User: The target is ADP-ribose pyrophosphatase YjhB, of the NUDIX family.

Target sequence: MSVRVTGVVIEDGHVLLLDQDTGGGRSWSLPGGKVEAGETLAGALVREMREETGAEVEVGRLLYVCDHVPAGVVHITFEARRVGGVLGDVAGTDTRPIRAVAFVALADLPGLGFGERFVELARAGFPGAGSYMGEKAAIGL

Starting antibody Fv, numbered sequentially along each chain: VH: QVQLVQSGAEVKKPGSSVKVSCKASGGSFSNIGVSWVRQAPGQGLEWMGGIDNFFGTTNYAQKFQGRVTITADESSAYMELSSLRSEDTAVYYCATLIIDEKGEVKDYWGQGTLVTVSS VL: DIQMTQSPSTLSASVGDRVTITCRASQNIFNYLAWYQQKPGKAPNLLIYKASNLQTGVPSRFSGSGSGTEFTLTISSLQPDDLATYYCQQRLSQYTFGQGTKVEVK

Computed backbone of the complex, before any changes:
């Protein structure tokens, strides 16, 4: 099993998302990636946010730990806060070019393939932060 | 360079399931997504679904929702189609698309796996 | 799912002809459209990515245009090697294909 970290950055009811042609059929997602050898979870998230979005972030609280069994992944979601960087400034760091980096209104997420549950959790301030939540789909991701 | 090698042809009875594998050589599925595409005899290409280990997502075409399960590990991807019917007779492909840092695109397709569904 | 409609379904043309194939999306897909060529008994090959970006090694007689919901693949002067079936594919979400256009010799 591999570990994947993702970051939730919310500003004024909008969440930072990444649109990328991944080959798997879904384009919009939370920014993040696999934890590499020698990295902490927070270190990996800071690196992935810089590489994928151009944002410099501070990692906040752990939100949820989930399984994604079809891919053999432990999925770990953190809250993060933007402290610098230039969104979209991601020259040459990823094997899959990013088509867009944008803040998207929470209400628009279901139209991009996110479950309504994720919107509910976000609007409620991510209750039970720090919890294991079972399957990734259970939190609408 | 990546090469996708699929499991061999299968003959199946209606109502059964089939699982087709796709092995990557010269790369891994941990950093790429893979799609499954089928083509019935004399028909067009039909996207079935895909998996993306990079974002941890699995996606299915509405037509196959509930019958298809796509999984992957580091070196292989798998597509399982259940409740087979004669209309599922087709060549099944795995495919990926790799875009380098300069934006140059390269597609990779498996050789195809013929699945025949007959009584 | 986003529906992709190609026309025509079959096209008869002579070597040297200008060939035009169109593809319409049921919703805005921006420029996230790919074109593929498939010869009998073979897997498809990518020709064009992001509506107009020609794949390395594809002859310059192939071109793509369009954005939003309407897209065109053009072969400026048909060659014998171009006799194949052509598919558009939207790559915005759940990568649906058009039904294909078979190009035949007149």

Model: All structures and binding outcomes here are computed predictions, not measurements.

User: Could replacing light tyrosine 95 with isoleucine weaken the interaction?

Model: Yes, it is predicted to. In CDR-L3, Tyr95 hydrogen-bonds to target Asp21 and lies against Gly23 and Gly25. Isoleucine keeps only the Gly25 contact, suggesting that this loop suits a flat ring with a hydroxyl.

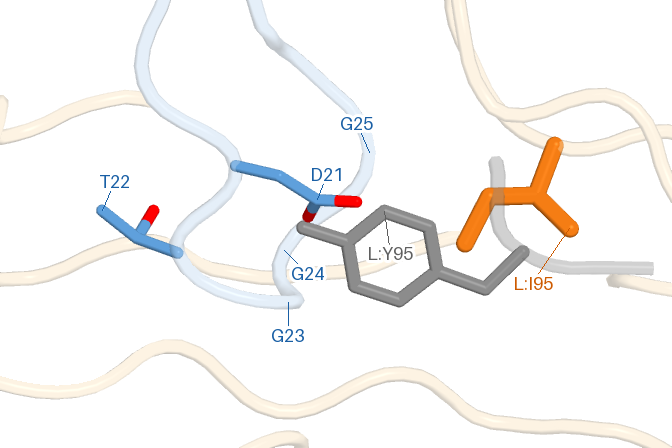
Light tyrosine 95 to isoleucine near target Asp21 to Gly25, with the old side chain gray, the new orange and the target blue. The close-ups each come from a single predicted structure, whose polar contacts are dashed; the text goes by what most predictions agree on, which may be fewer bonds.

User: Where does heavy tyrosine in place of phenylalanine 54 land relative to the current lead?

Model: Above it in the predictions, so it becomes the lead. This CDR-H2 residue keeps its backbone hydrogen bond to target Arg4, while adding a hydrogen bond to Glu52 and packing on Arg96, which may explain the gain.

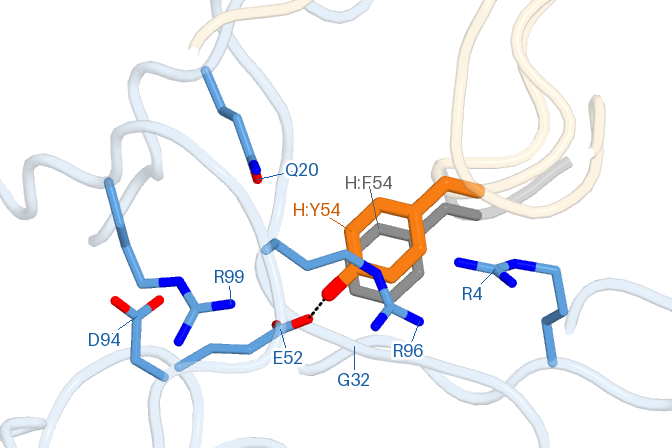
Heavy phenylalanine 54 to tyrosine, with target Arg4, Glu52 and Arg96.

User: Would you expect light glutamine 94 to proline to help engagement?

Model: Yes, it should help, and it carries forward. This CDR-L3 position trades a backbone hydrogen bond with target Gly25 for contact with Gly113, while light Tyr95 gains a bond to the Gly23 backbone. Proline may hold the loop in a favorable shape.

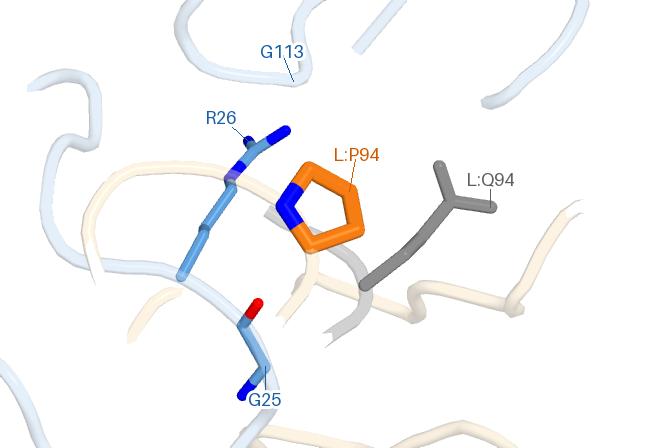
Light glutamine 94 to proline, with target Gly25, Arg26 and Gly113.

User: Could heavy isoleucine 32 to valine weaken the interaction?

Model: Unlikely; predicted binding stays similar, and the lead stands. In CDR-H1, isoleucine only grazes target Thr22, and valine grazes Thr22 and Arg96, so little seems at stake.

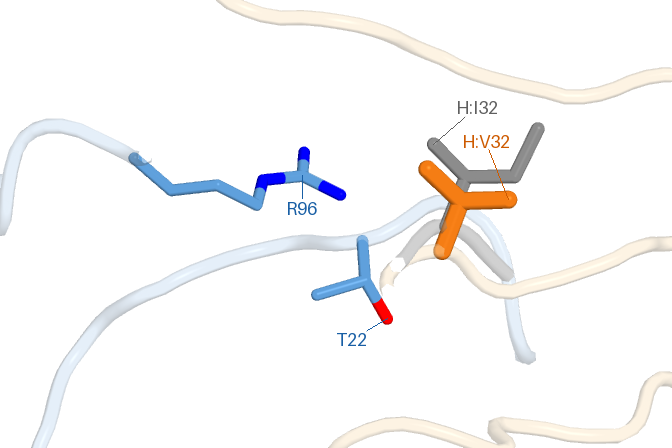
Heavy isoleucine 32 to valine, with target Thr22 and Arg96.

User: Where does light tyrosine 49 to leucine land?

Model: Far below the current lead in predicted binding. Framework Tyr49 hydrogen-bonds to target Asp21, whereas leucine makes no lasting contact. Heavy Asp52 and Phe55 also lose packing on the same target loop, so the damage appears to spread beyond one bond.

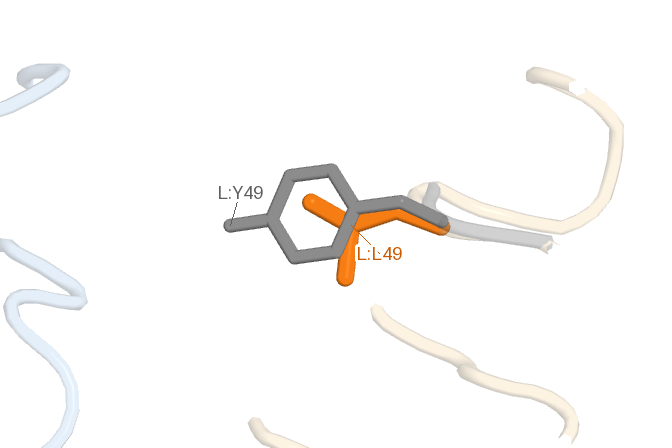
Light tyrosine 49 to leucine, with the old binder overlaid on the new pose and no target residue close enough to draw.

User: Should light lysine 50 to leucine help?

Model: No, predicted engagement seems unaffected, so the lysine stays. Its CDR-L2 salt bridge with target Asp19 gives way to packing on Arg99, and light Tyr49 loses its bond to Asp21. The new packing may offset these losses.

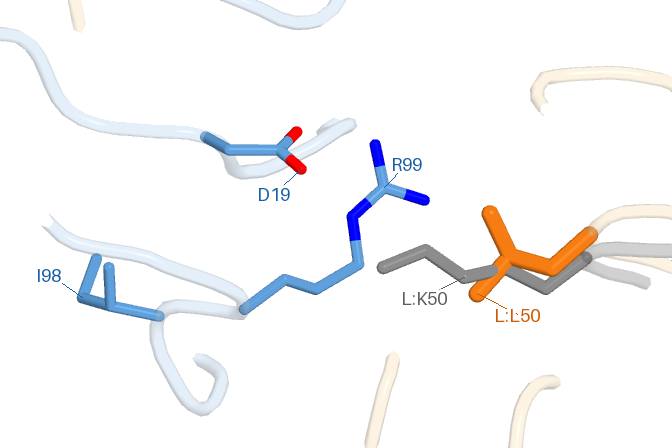
Light lysine 50 to leucine, with target Asp19, Ile98 and Arg99.

User: Could light arginine 91 to histidine weaken the interaction?

Model: Yes, the model expects so. In CDR-L3, a salt bridge with target Asp21 becomes a hydrogen bond, and other binder residues lose bonds to the Gly23, Gly24 and Ser27 backbones. Arginine's charge and reach probably suit the aspartate better.

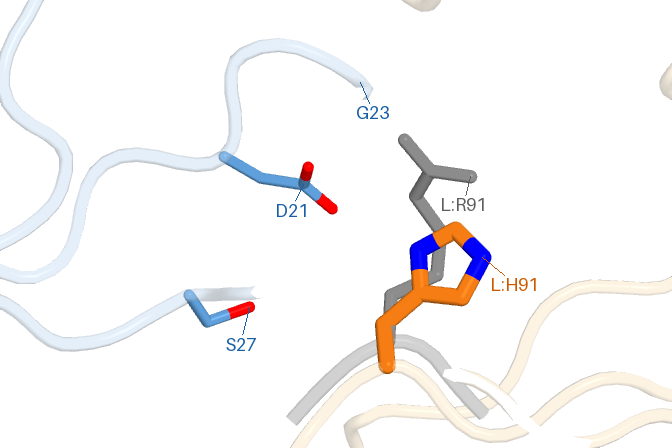
Light arginine 91 to histidine, with target Asp21, Gly23 and Ser27.

User: Where does heavy glycine 50 to threonine fall?

Model: Far below the current lead in the predictions. Gly50, in CDR-H2, lightly touches target Gly24; with threonine, the complex cannot be modeled reliably. There may be no room for a branched side chain.

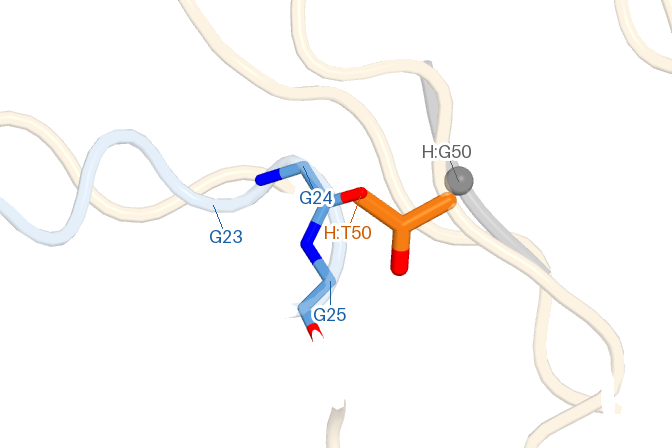
Heavy glycine 50 to threonine, overlaid on the earlier pose, with target Gly23 to Gly25.

User: Would heavy serine 30 to asparagine, heavy leucine 97 to arginine and light tyrosine 32 to tryptophan help together?

Model: No, they should greatly hinder engagement, and no dependable pose emerges. Beforehand, Ser30 in CDR-H1 has no stable contact, Leu97 in CDR-H3 brushes target Asp21 to Gly23, and Tyr32 in CDR-L1 hydrogen-bonds to Asp19 and Trp28. Crowding is plausible, but no single replacement can be blamed.

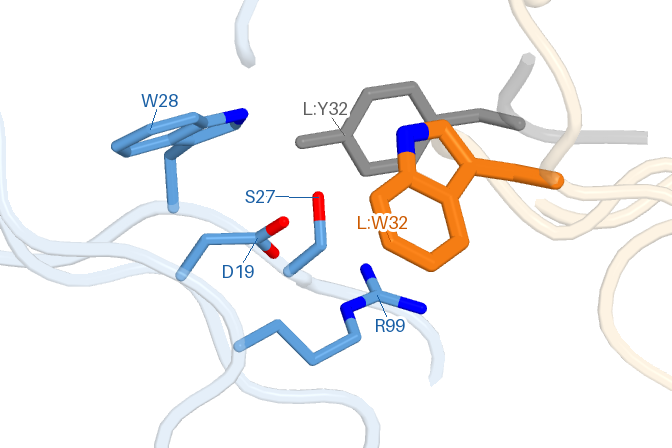
Light tyrosine 32 to tryptophan, with target Asp19, Ser27, Trp28 and Arg99.

User: Could heavy asparagine 53 to leucine weaken the interaction?

Model: Unlikely; it is predicted to strengthen it, and this step gives a new lead. A glancing CDR-H2 contact with target Ala71 becomes firm packing, as suits two nonpolar side chains. Heavy Glu74 also gains a salt bridge with target Lys34, though light Pro94 leaves Gly113.

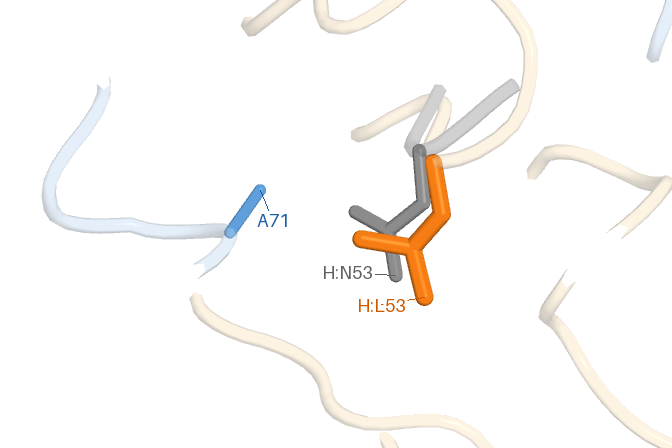
Heavy asparagine 53 to leucine, with target Ala71.

User: Where does a variant with heavy glycine 33 to histidine, glycine 56 to histidine and glycine 103 to tyrosine land?

Model: Far below the current lead in predicted binding, with no trustworthy pose. In the lead, the Gly33 backbone (CDR-H1) bonds to target Thr22, the Gly56 backbone (CDR-H2) bonds to His68 and Lys136, and Gly103 (CDR-H3) skims Ile98. Rings may obstruct such close approaches, though their separate effects are unknown.

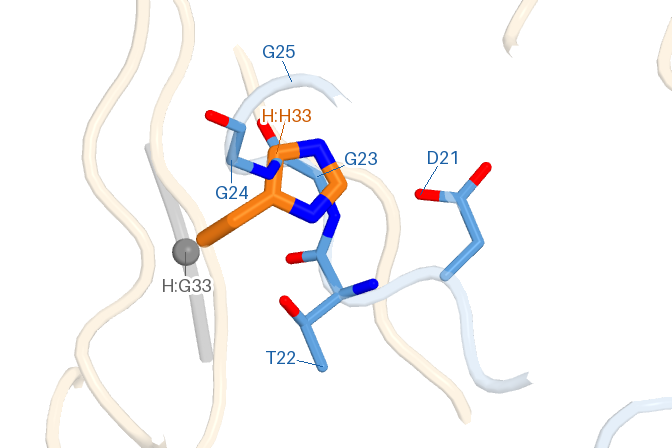
Heavy glycine 33 to histidine, overlaid on the earlier pose, with target Asp21 to Gly25.

User: Would you expect heavy valine 34 to serine to help?

Model: No, modeled engagement is about the same, and valine stays. Either residue at this CDR-H1 position only brushes target Gly23 and Gly24.

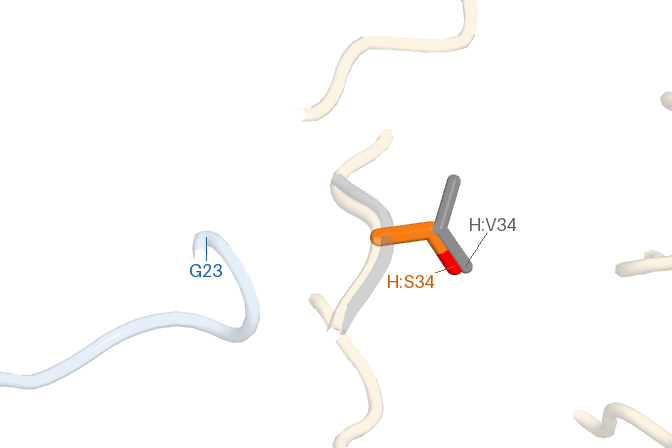
Heavy valine 34 to serine, with target Gly23.

User: Could heavy phenylalanine 55 to asparagine weaken the interaction?

Model: Yes, weaker binding is predicted. In CDR-H2, Phe55 nestles against target Leu18, Gln20, Thr22 and Ser29, and its backbone bonds to Arg4. Asparagine keeps only faint contacts, probably being too small and polar to fill the site.

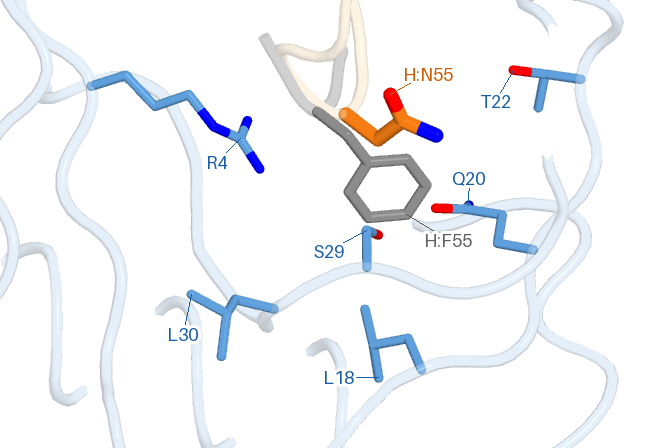
Heavy phenylalanine 55 to asparagine, with target Arg4, Leu18, Gln20, Thr22 and Ser29.

User: Where do heavy tyrosine 54 to phenylalanine, threonine 57 to asparagine and asparagine 59 to glutamine land together?

Model: Above the current lead in the predictions, so all these CDR-H2 replacements carry forward. Phe54 gives up the bond to target Glu52 but rests on Arg96. Where threonine made only light contact, Asn57 packs on Arg26 and hydrogen-bonds to Ser29 and Lys136. Gln59 trades a bond to the Gly24 backbone for added packing on Arg26. The credit cannot be divided.

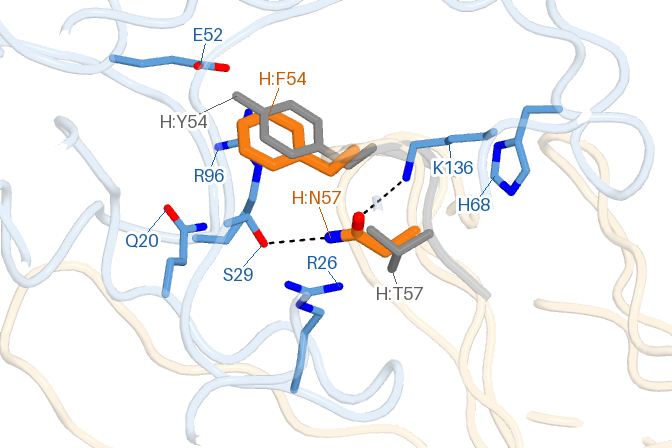
Heavy tyrosine 54 to phenylalanine and threonine 57 to asparagine, with target Arg26, Ser29, Glu52, Arg96 and Lys136.

User: Should heavy phenylalanine 54 to valine help?

Model: No, predicted engagement seems unchanged, and the lead stands. Valine keeps the backbone bond to target Arg4 and leans on Thr22 instead of Arg96, so a ring appears optional here.

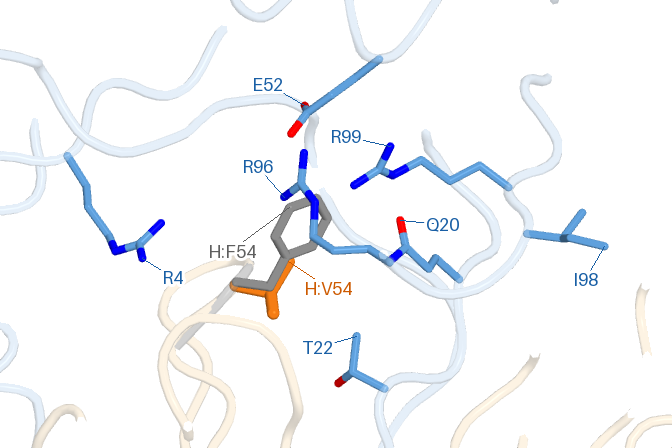
Heavy phenylalanine 54 to valine, with target Arg4, Thr22 and Arg96.

User: Could light serine 93 to glutamate weaken the interaction?

Model: Yes, the predicted loss is large. Ser93, in CDR-L3, sits against target Arg26, yet glutamate forms no salt bridge or other steady contact. Heavy Phe55 also loses its bond to target Arg4, and heavy Thr71 its packing on Pro70. The contacts don't reveal why the acid fits so poorly.

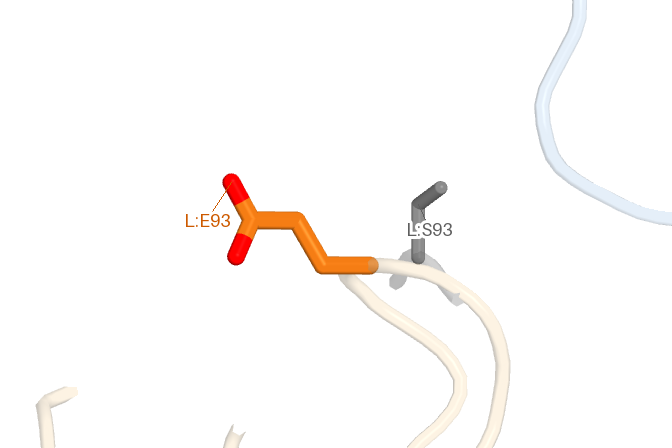
Light serine 93 to glutamate, with the old binder overlaid on the new pose and no target residue close enough to draw.

User: Where do heavy isoleucine 98 to asparagine, heavy aspartate 100 to isoleucine and light serine 93 to aspartate land together?

Model: Far below the current lead in predicted binding. In CDR-H3, Asn98 newly grazes target Pro97, and Ile100 goes from slight contact to packing on Thr95 and Pro97. However, Asp93 loses Arg26, the pose shifts, and heavy Ser35 and Trp47 lose contacts with target Gly23 and Gly25. This echoes the glutamate step without isolating the aspartate.

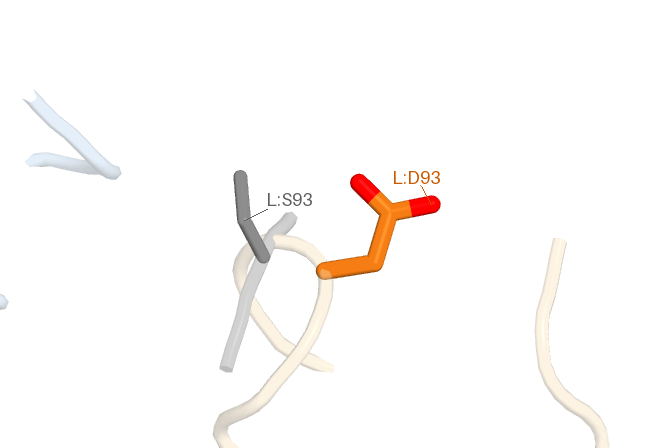
Light serine 93 to aspartate, with the old binder overlaid on the new pose and no target residue close enough to draw.

User: Which design is best overall, and what does this target want?

Model: The best carries heavy Leu53, Asn57 and Gln59 plus light Pro94, with heavy position 54 back at phenylalanine. It is predicted to bind far better than the start, with a confidently modeled interface.

Final sequence: VH: QVQLVQSGAEVKKPGSSVKVSCKASGGSFSNIGVSWVRQAPGQGLEWMGGIDLFFGNTQYAQKFQGRVTITADESSAYMELSSLRSEDTAVYYCATLIIDEKGEVKDYWGQGTLVTVSS VL: DIQMTQSPSTLSASVGDRVTITCRASQNIFNYLAWYQQKPGKAPNLLIYKASNLQTGVPSRFSGSGSGTEFTLTISSLQPDDLATYYCQQRLSPYTFGQGTKVEVK

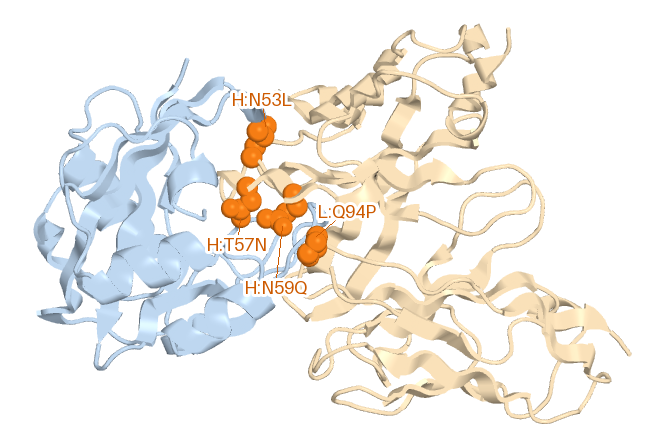
The final complex, with the target pale blue, the binder pale orange and side chains that differ from the start as orange spheres.

The predictions favor gripping the target's loop from Gln20 to Ser29 with both chains. On the light chain, they favor a positive Arg91 and hydroxyl-bearing Tyr49 and Tyr95 around target Asp21, with a small, neutral Ser93 and Pro94 alongside. On the heavy chain, they favor a large hydrophobic Phe55, nonpolar Leu53 against target Ala71, and the amides Asn57 and Gln59, tested only jointly, near target Arg26.

Heavy positions 32, 34 and 54 and light 50 tolerate the replacements tried. The predictions argue against an acid at light 93, aliphatic residues at light 49 or 95, and added bulk at heavy Gly50. Heavy Gly33, Gly56 and Leu97 and light Tyr32 also look safer left alone, although that evidence comes only from combined replacements.